# Side-chain choices in a minibinder for a Lactobacillales glycosyl transferase

The starting design is a 73-residue minibinder that lays two helices against its target, a glycosyl transferase from Lactobacillales.

Target sequence: MIPKIIHYCWFGGNPLGEQEKKYMDTWKKYCPDYEIKRWDESTIDLSKFGPYLKEAYDQEEWAFVSDVVRLYALVTEGGIYMDTDIEVVKPLDELLTLEAFMGFEIETKISTGIIGAVPHHPFMEEWYHDYDDRKFVRAEKTEDVVTNVIRVTELLQNHGLELNNQRQTVKGVEIFPQMTFSPKSYITGEVEEDPSTMVIHQFSGSWL

Starting binder sequence: HETLKEKFQRLDNYEFRFHYFLRRGIFAFKQALKNVGGDKEKLKFILRKMKDDFSFAKYNLDQFIDLTEEILQ

Modelled complex:
């Protein structure tokens, strides 16, 4: 079973904002028996990681630091990773019987804002180690900048993911339709009401 | 020889990167507004990141348009 641990990342030393605290109150409300674990400079030795993480950290690119650290947390401890702008609207307990889960952000892209896994899940290991030889480069052409949404979608496609916004299992990862975790359009800001929705990714910019 | 389906996948990626960097740039601008009248070096750093993010957004939009023009030929 997926452990009852919610992981989040908060690097850079700024205090949590009021909006992030408001969303995290919903985590406590709907997941009252889960451990909530913060990852920051005090909880992880950033020098133990490859060049991608160090380069991103030195440039104060906190979202890209979080992209690596969330996978480390899931690989080593398991649980549920959530971006700090995730609003929980239902208990997450039914997801814990899965070995891993993610969901569509849009029909053609897999969200990285909520990820669940057992420790050492084979796909999470593959995705985590995809960073081993990668360098963080801020180049004028963005083909050189790795975005984790595009990359994880590619990795899952290599294992048979179909870009159809339908529930499917790929490499032991249960992929949910968009409405389950991402009912809010990041383009229009509109939230479509659906009884299957368990969280709402708010796209408030804290994950940037 | 790139297929039409492959070209549309590239268009989709350009569109996604455009939105991604546009949102980052807008967020950085809001942070710059909060820092006007504060530490000048912090504001300068925020403005450089903002400029880079908007430049990345522009690049992806330009690539989207160019590939669309290629498809229309």
């Amino acid at each position: 079973m997926i452990p009852k641990i919610i992981h989040y990342c908060w690097f850079g030393g700024n205090p949590l904002g009021e909006q992030e605290k408001k969303y995290m109150d919903t985590w406590k409300k709907y997941c009252p028996d889960y451990e909530i674990k913060r990852w920051d400079e005090s909880t992880i030795d950033l020098s133990k990681f490859g060049p991608y993480l160090k380069e991103a950290y030195d440039q104060e690119e906190w979202a890209f630091v979080s992209d690596v650290v969330r996978l480390y947390a899931l690989v080593t401890e398991g649980g549920i990773y959530m971006d700090t702008d995730i609003e929980v609207v239902k208990p997450l307990d039914e997801l814990l019987t899965l070995e891993a889960f993610m969901g569509f952000e849009i029909e053609t892209k897999i969200s990285t804002g909520i990820i669940g896994a057992v420790p050492h899940h084979p796909f999470m290991e593959e995705w985590y180690h995809d960073y081993d030889d990668r360098k963080f480069v801020r180049a004028e052409k963005t083909e050189d900048v790795v975005t984790n949404v595009i990359r994880v979608t590619e990795l899952l496609q290599n294992h048979g993911l179909e870009l159809n916004n339908q529930r499917q299992t790929v490499k032991g990862v249960e992929i949910f339709p968009q409405m389950t975790f991402s009912p809010k359009s990041y383009i229009t800001g509109e939230v479509e009401e659906d009884p299957s929705t368990m969280v709402i990714h708010q796209f408030s910019g804290s994950w940037l | 020889h790139e297929t039409l389906k492959e070209k549309f996948q590239r268009l989709d990626n350009y569109e996604f990167r455009f939105h991604y960097f546009l949102r980052r740039g807008i967020f950085a601008f809001k942070q710059a507004l909060k820092n006007v009248g504060g530490d000048k070096e912090k504001l300068k750093f925020i403005l450089r990141k903002m400029k880079d993010d908007f430049s990345f957004a522009k690049y992806n939009l330009d690539q989207f348009i160019d590939l669309t023009e290629e498809i229309l030929q």

The binder's first helix rests Phe16, Tyr20, Phe21 and Phe27 on a largely nonpolar surface, made mostly of loops, that includes target Val145, Ile150 and Leu208. Its second helix meets more charged ground around target Glu60, Glu61 and Arg138. All structures and binding changes here are computational predictions, unconfirmed by experiment. Each trial alters the working design, meaning the best variant so far, and is compared with it.

## 1. Asp12Thr/Phe21Thr

On the binder's first helix, Asp12 hydrogen-bonds to target Thr108 and forms a salt bridge with target Lys109, while Phe21 touches target Val145. Changing both to threonine is predicted to be harmless but no help, so the working design stands. Thr12 still meets Thr108 and hydrogen-bonds to Lys109, which may compensate for the lost charge. Thr21 finds no lasting partner, and binder Arg24 loses its salt bridge to target Glu61.

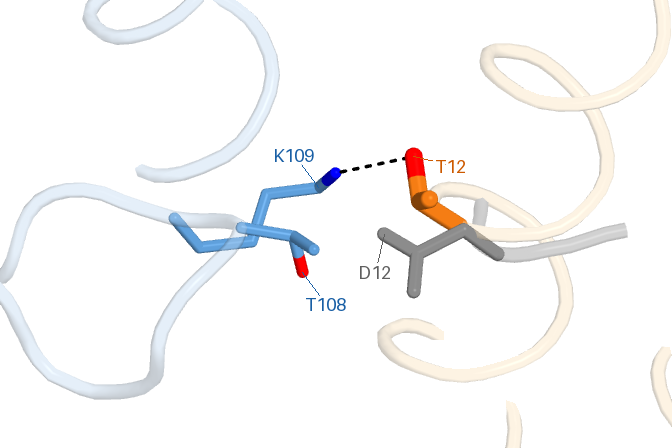
Asp12Thr, with the old side chain gray, the new one orange, and target Thr108 and Lys109 blue. Dashes in these pictures mark polar contacts in a single prediction; only those that persist from model to model count as bonds in the text.

## 2. Lys49Tyr

Binder Lys49, on the second helix, pairs with target Glu61 and hydrogen-bonds to the backbone of target Gln59 and Glu60. The tyrosine variant underperforms in silico and is dropped. The binder shifts, and the ring lies against target Val146 and Val149 instead. The acidic patch probably needs a positive partner, which tyrosine cannot supply.

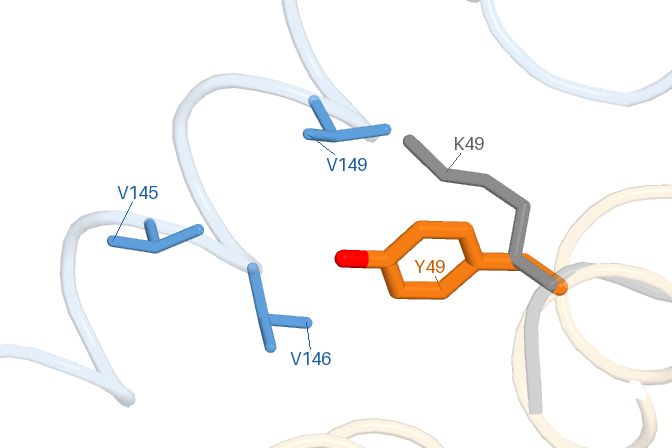
Lys49Tyr near target Val145, Val146 and Val149, with the old binder overlaid on the new pose.

## 3. Phe21Leu/Lys49Arg

This trial replaces the binder's ring beside target Val145 and its lysine beside target Glu61. The pair is computed to be neutral and is not kept. Arg49 retains the salt bridge without the backbone hydrogen bonds, suggesting that charge is what matters most there. Leu21 only grazes target Asp144, while binder Tyr20 takes over the Val145 contact.

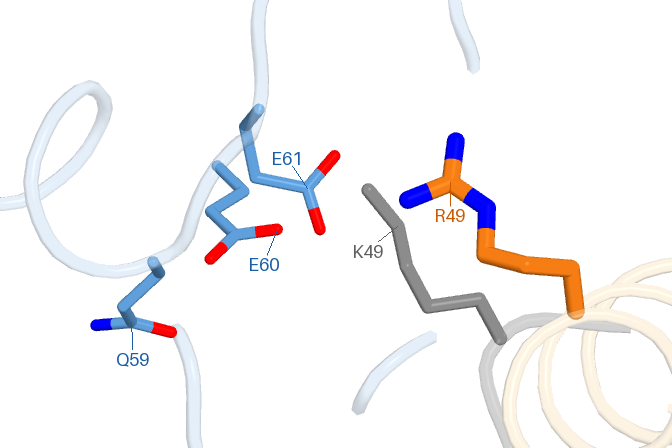
Lys49Arg beside target Gln59, Glu60 and Glu61.

## 4. Phe45Tyr

Binder Phe45, on the second helix, leans against target Glu60. With tyrosine, predicted binding is about the same, and the working design stays. The new ring also leans on Glu60, and its hydroxyl gains no hydrogen bond to the target, so the two residues apparently do the same job.

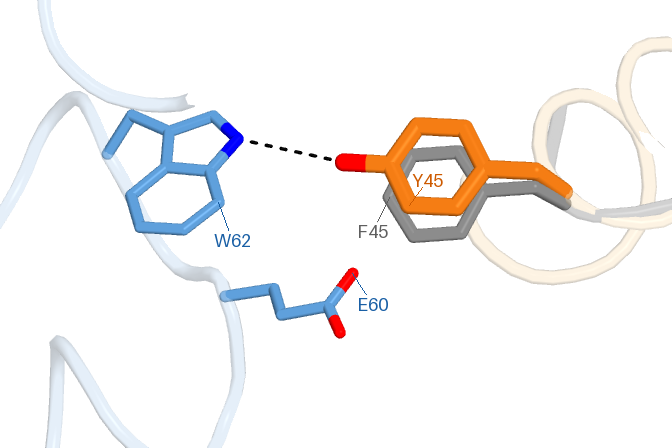
Phe45Tyr near target Glu60 and Trp62, with the old binder overlaid on the new pose.

## 5. Tyr59Glu

Farther along the second helix, binder Tyr59 touches target Lys141 and Glu143, hydrogen-bonding to the latter. Glutamate performs comparably in silico and is not adopted. It merely brushes target Thr142, which suggests that the tyrosine's hold on this loop contributes little.

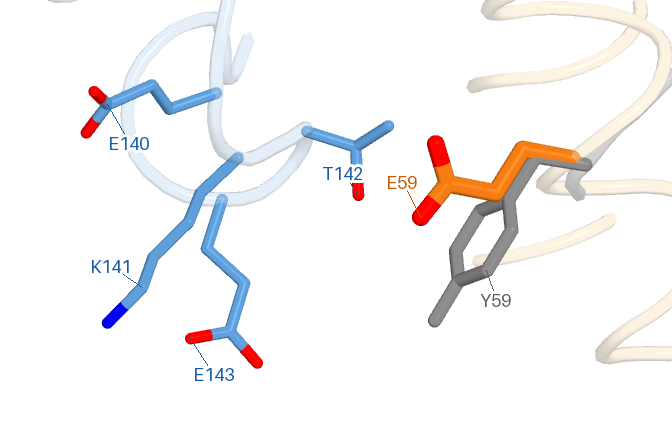
Tyr59Glu beside target Glu140, Lys141, Thr142 and Glu143.

## 6. Arg23Glu

Arg23, on the binder's first helix, lies against target Tyr186 and Trp207. Reversing its charge is predicted to be harmless, though without benefit, so arginine stays. The binder repositions, and Glu23 meets target Ile187. Binder Phe16 gains contacts as Tyr20 loses them, changes that may offset each other.

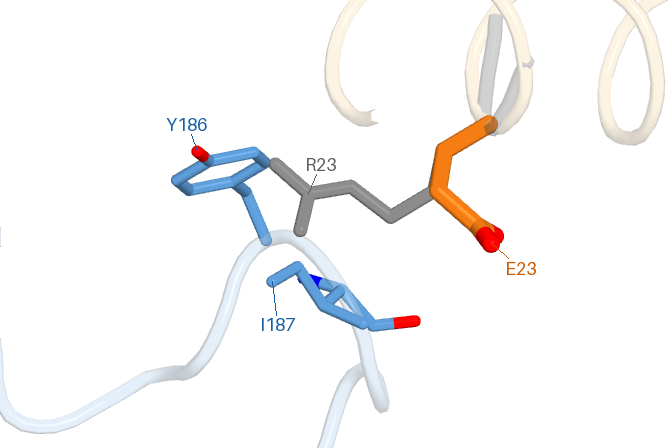
Arg23Glu near target Tyr186 and Ile187, with the old binder overlaid on the new pose.

## 7. Phe45Trp

The binder phenylalanine resting on target Glu60 now becomes tryptophan. This variant is expected to be a stronger binder and becomes the working design. Trp45 both covers Glu60 and hydrogen-bonds to it, and binder Lys49 settles against that glutamate too. The indole offers a broad face and an NH donor, which probably sits better than the hydroxyl of tyrosine did.

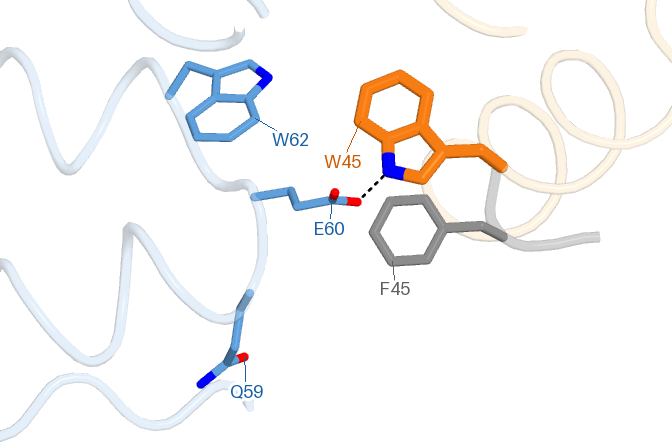
Phe45Trp beside target Gln59, Glu60 and Trp62.

## 8. Phe16Tyr/Ala28Trp

On the binder's first helix, Phe16 sits among target Lys109, Val149 and Ile150, whereas Ala28 has no consistent contact. Together the substitutions are computed to be favorable, and both are carried forward. Tyr16 keeps its old neighbors, hydrogen-bonds to target Glu105 and also touches target Thr147 and Tyr186. Trp28 reaches target Leu208. A well-placed hydroxyl and added nonpolar surface could each help, and this trial cannot divide the credit.

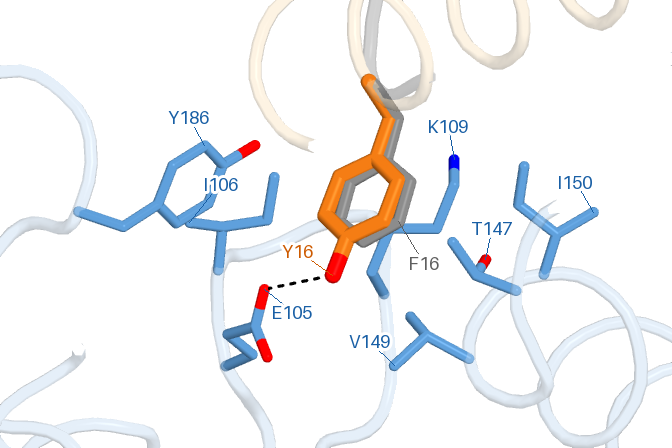
Phe16Tyr among target Glu105, Ile106, Lys109, Thr147, Val149, Ile150 and Tyr186.

## 9. Arg23Met/Trp28Thr

Binder Arg23 now rests on target Tyr186, and binder Trp28 on target Leu208. Replacing both is predicted to be harmful, so neither change is kept. Met23 only skims target Trp207, and Thr28 hardly reaches Leu208. Since position 23 tolerated glutamate earlier, losing the large ring at 28 is the likelier cause, although neither substitution is tested alone.

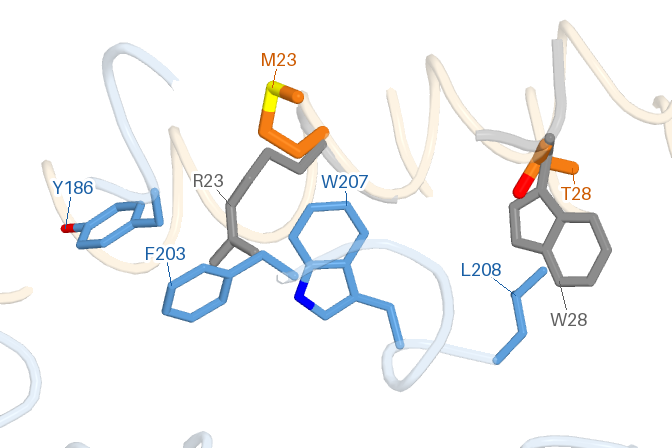
Arg23Met/Trp28Thr with target Tyr186, Phe203, Trp207 and Leu208.

## 10. Arg17Ala

Binder Arg17 extends from the first helix to target Glu143 and Ile150, without forming a salt bridge. The alanine variant outperforms the working design in silico and replaces it. Ala17 itself makes only slight contact with Ile150, but binder Phe21 and Phe56 both come to rest on target Val145. Removing a long, charged side chain may let these rings seat more closely.

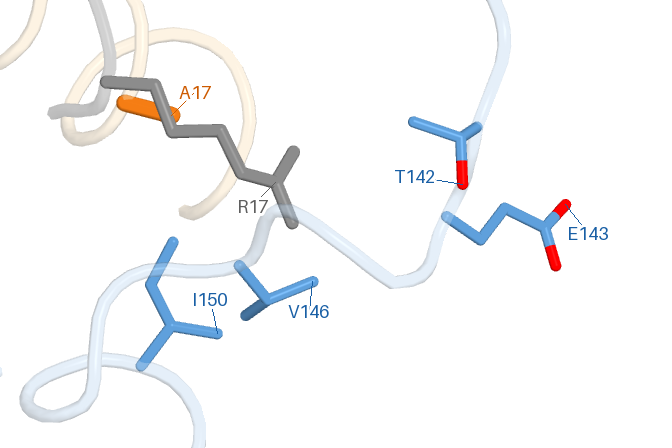
Arg17Ala near target Thr142, Glu143, Val146 and Ile150.

## 11. Arg24Glu

Arg24, on the binder's first helix, forms a salt bridge with target Glu61 and lies along target Phe64 and Leu208. Glutamate is computed to be unfavorable, and arginine remains. Glu24 trades those contacts for a hydrogen bond to target Ser206, and binder Trp28 loses Leu208. The salt bridge lapsed in trials 1 and 3 without net cost, so lost packing and a negative charge near Glu61 probably contribute.

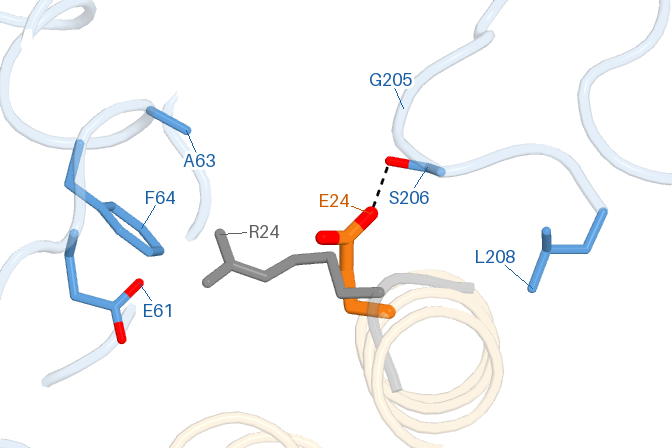
Arg24Glu among target Glu61, Ala63, Phe64, Gly205, Ser206 and Leu208.

## 12. Phe21Leu

By now binder Phe21 nestles among target Phe64, Val145 and Thr147. The leucine variant is expected to be a weaker binder and is set aside. Leu21 holds no stable contact, and binder Arg24 loses its bridge to target Glu61. Leucine and threonine were tolerated in the early paired trials, plausibly because the ring then touched only Val145 and had less to lose.

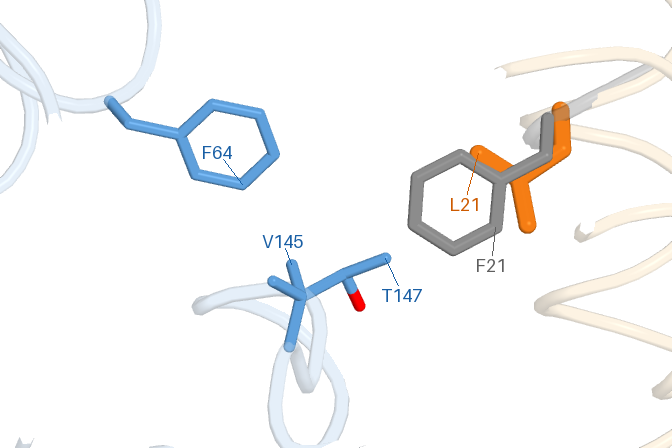
Phe21Leu beside target Phe64, Val145 and Thr147.

## 13. Phe21Tyr

The same binder ring, against target Phe64, Val145 and Thr147, now receives a hydroxyl. Predicted binding is essentially unchanged, and phenylalanine is retained. Tyr21 hydrogen-bonds to the backbone of Val145, which may repay the packing it gives up.

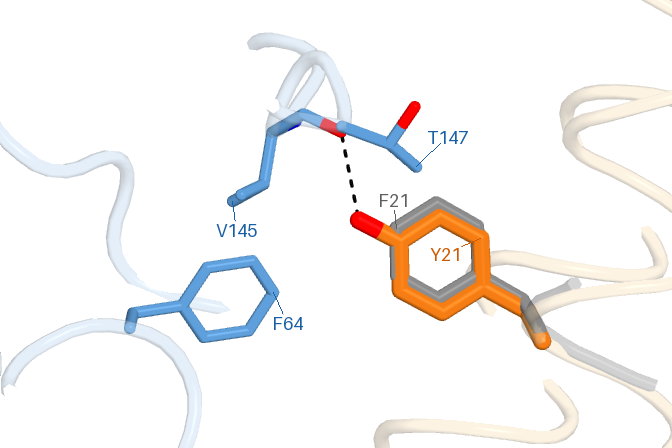
Phe21Tyr beside target Phe64, Val145 and Thr147.

## 14. Tyr16His/Phe21Val

Binder Tyr16 hydrogen-bonds to target Glu105 amid target Ile106, Lys109, Val149, Ile150 and Tyr186, while binder Phe21 covers the patch around target Val145. The double substitution underperforms by a wide margin in silico and is discarded. His16 keeps only Lys109, Val149 and Ile150, and Val21 just grazes target Arg138. Both smaller side chains seem unable to fill their sites, though their shares of the loss are unknown.

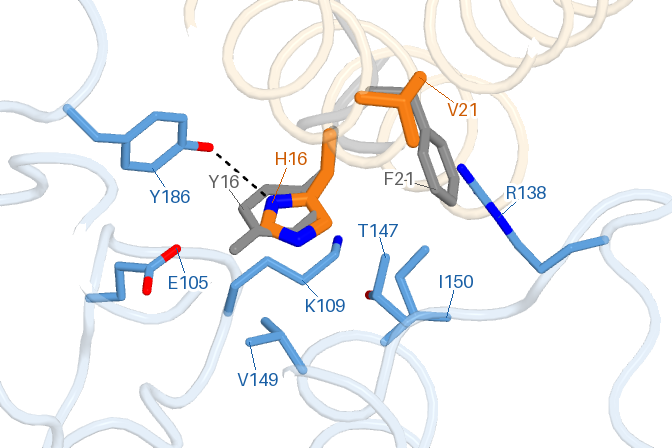
Tyr16His/Phe21Val with target Glu105, Lys109, Arg138, Thr147, Val149, Ile150 and Tyr186.

## 15. Arg48Ile

On the second helix, binder Arg48 pairs with target Glu60 but also sits near the positive target Arg138. Isoleucine is computed to make little difference and is not taken up. It has no persistent target contact, so removing an attraction and a repulsion together may roughly cancel.

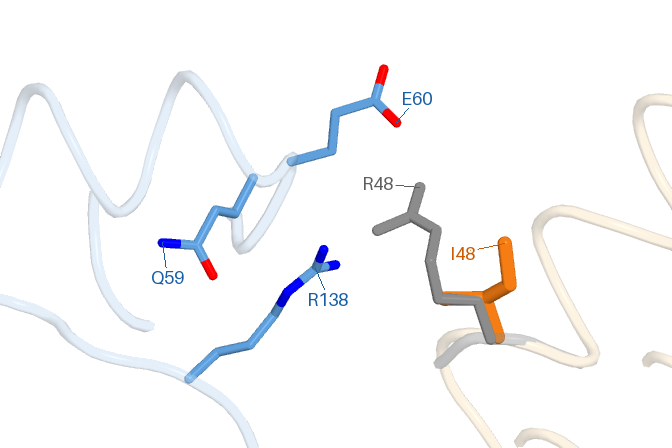
Arg48Ile near target Gln59, Glu60 and Arg138.

## 16. Arg48Ala

The same binder arginine, close to target Glu60 and Arg138, is cut back to alanine. This is predicted to be harmless, with no gain, and the working design is unchanged. Ala48 does not engage the target, while binder Asp53 gains a salt bridge to Arg138. With such different side chains performing alike, position 48 appears permissive.

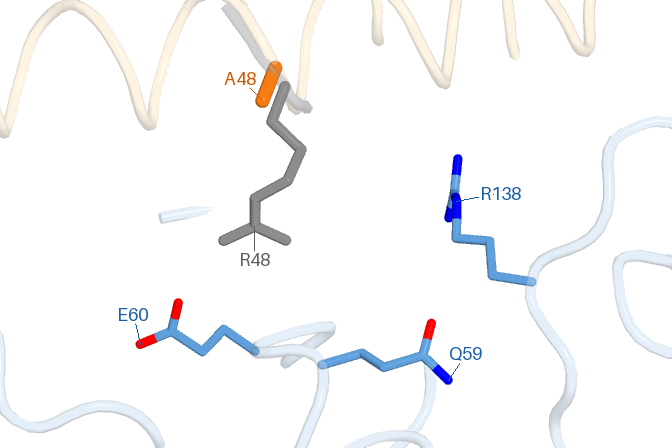
Arg48Ala near target Gln59, Glu60 and Arg138.

## What this target wants from a binder

The best design in the series carries Phe16Tyr/Arg17Ala/Ala28Trp/Phe45Trp and is expected to be a far stronger binder than the start.

Final binder sequence: HETLKEKFQRLDNYEYAFHYFLRRGIFWFKQALKNVGGDKEKLKWILRKMKDDFSFAKYNLDQFIDLTEEILQ

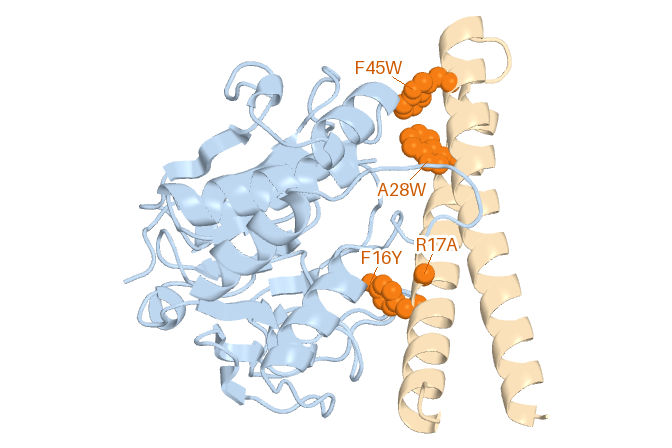
The whole final complex, with the target pale blue, the binder pale orange and the side chains that differ from the start as orange spheres.

The predictions favor an aromatic face on the binder's first helix. That means tyrosine at 16, reaching target Glu105 across a largely nonpolar site, and phenylalanine or tyrosine at 21, beside target Val145. Tryptophan at 28, against target Leu208, also appears useful, though the evidence for both 16 and 28 comes from paired substitutions. At 17, a small alanine is preferred to arginine.

Around target Glu60 and Glu61, the predictions favor tryptophan at binder position 45 and positive side chains at 24 and 49. Binder positions 12, 23, 48 and 59 look more tolerant, even where they make salt bridges or hydrogen bonds. The changes they disfavor are an acid at 24, tyrosine in place of the charge at 49, and smaller side chains at 16, 21 or 28 once those rings are seated against the target.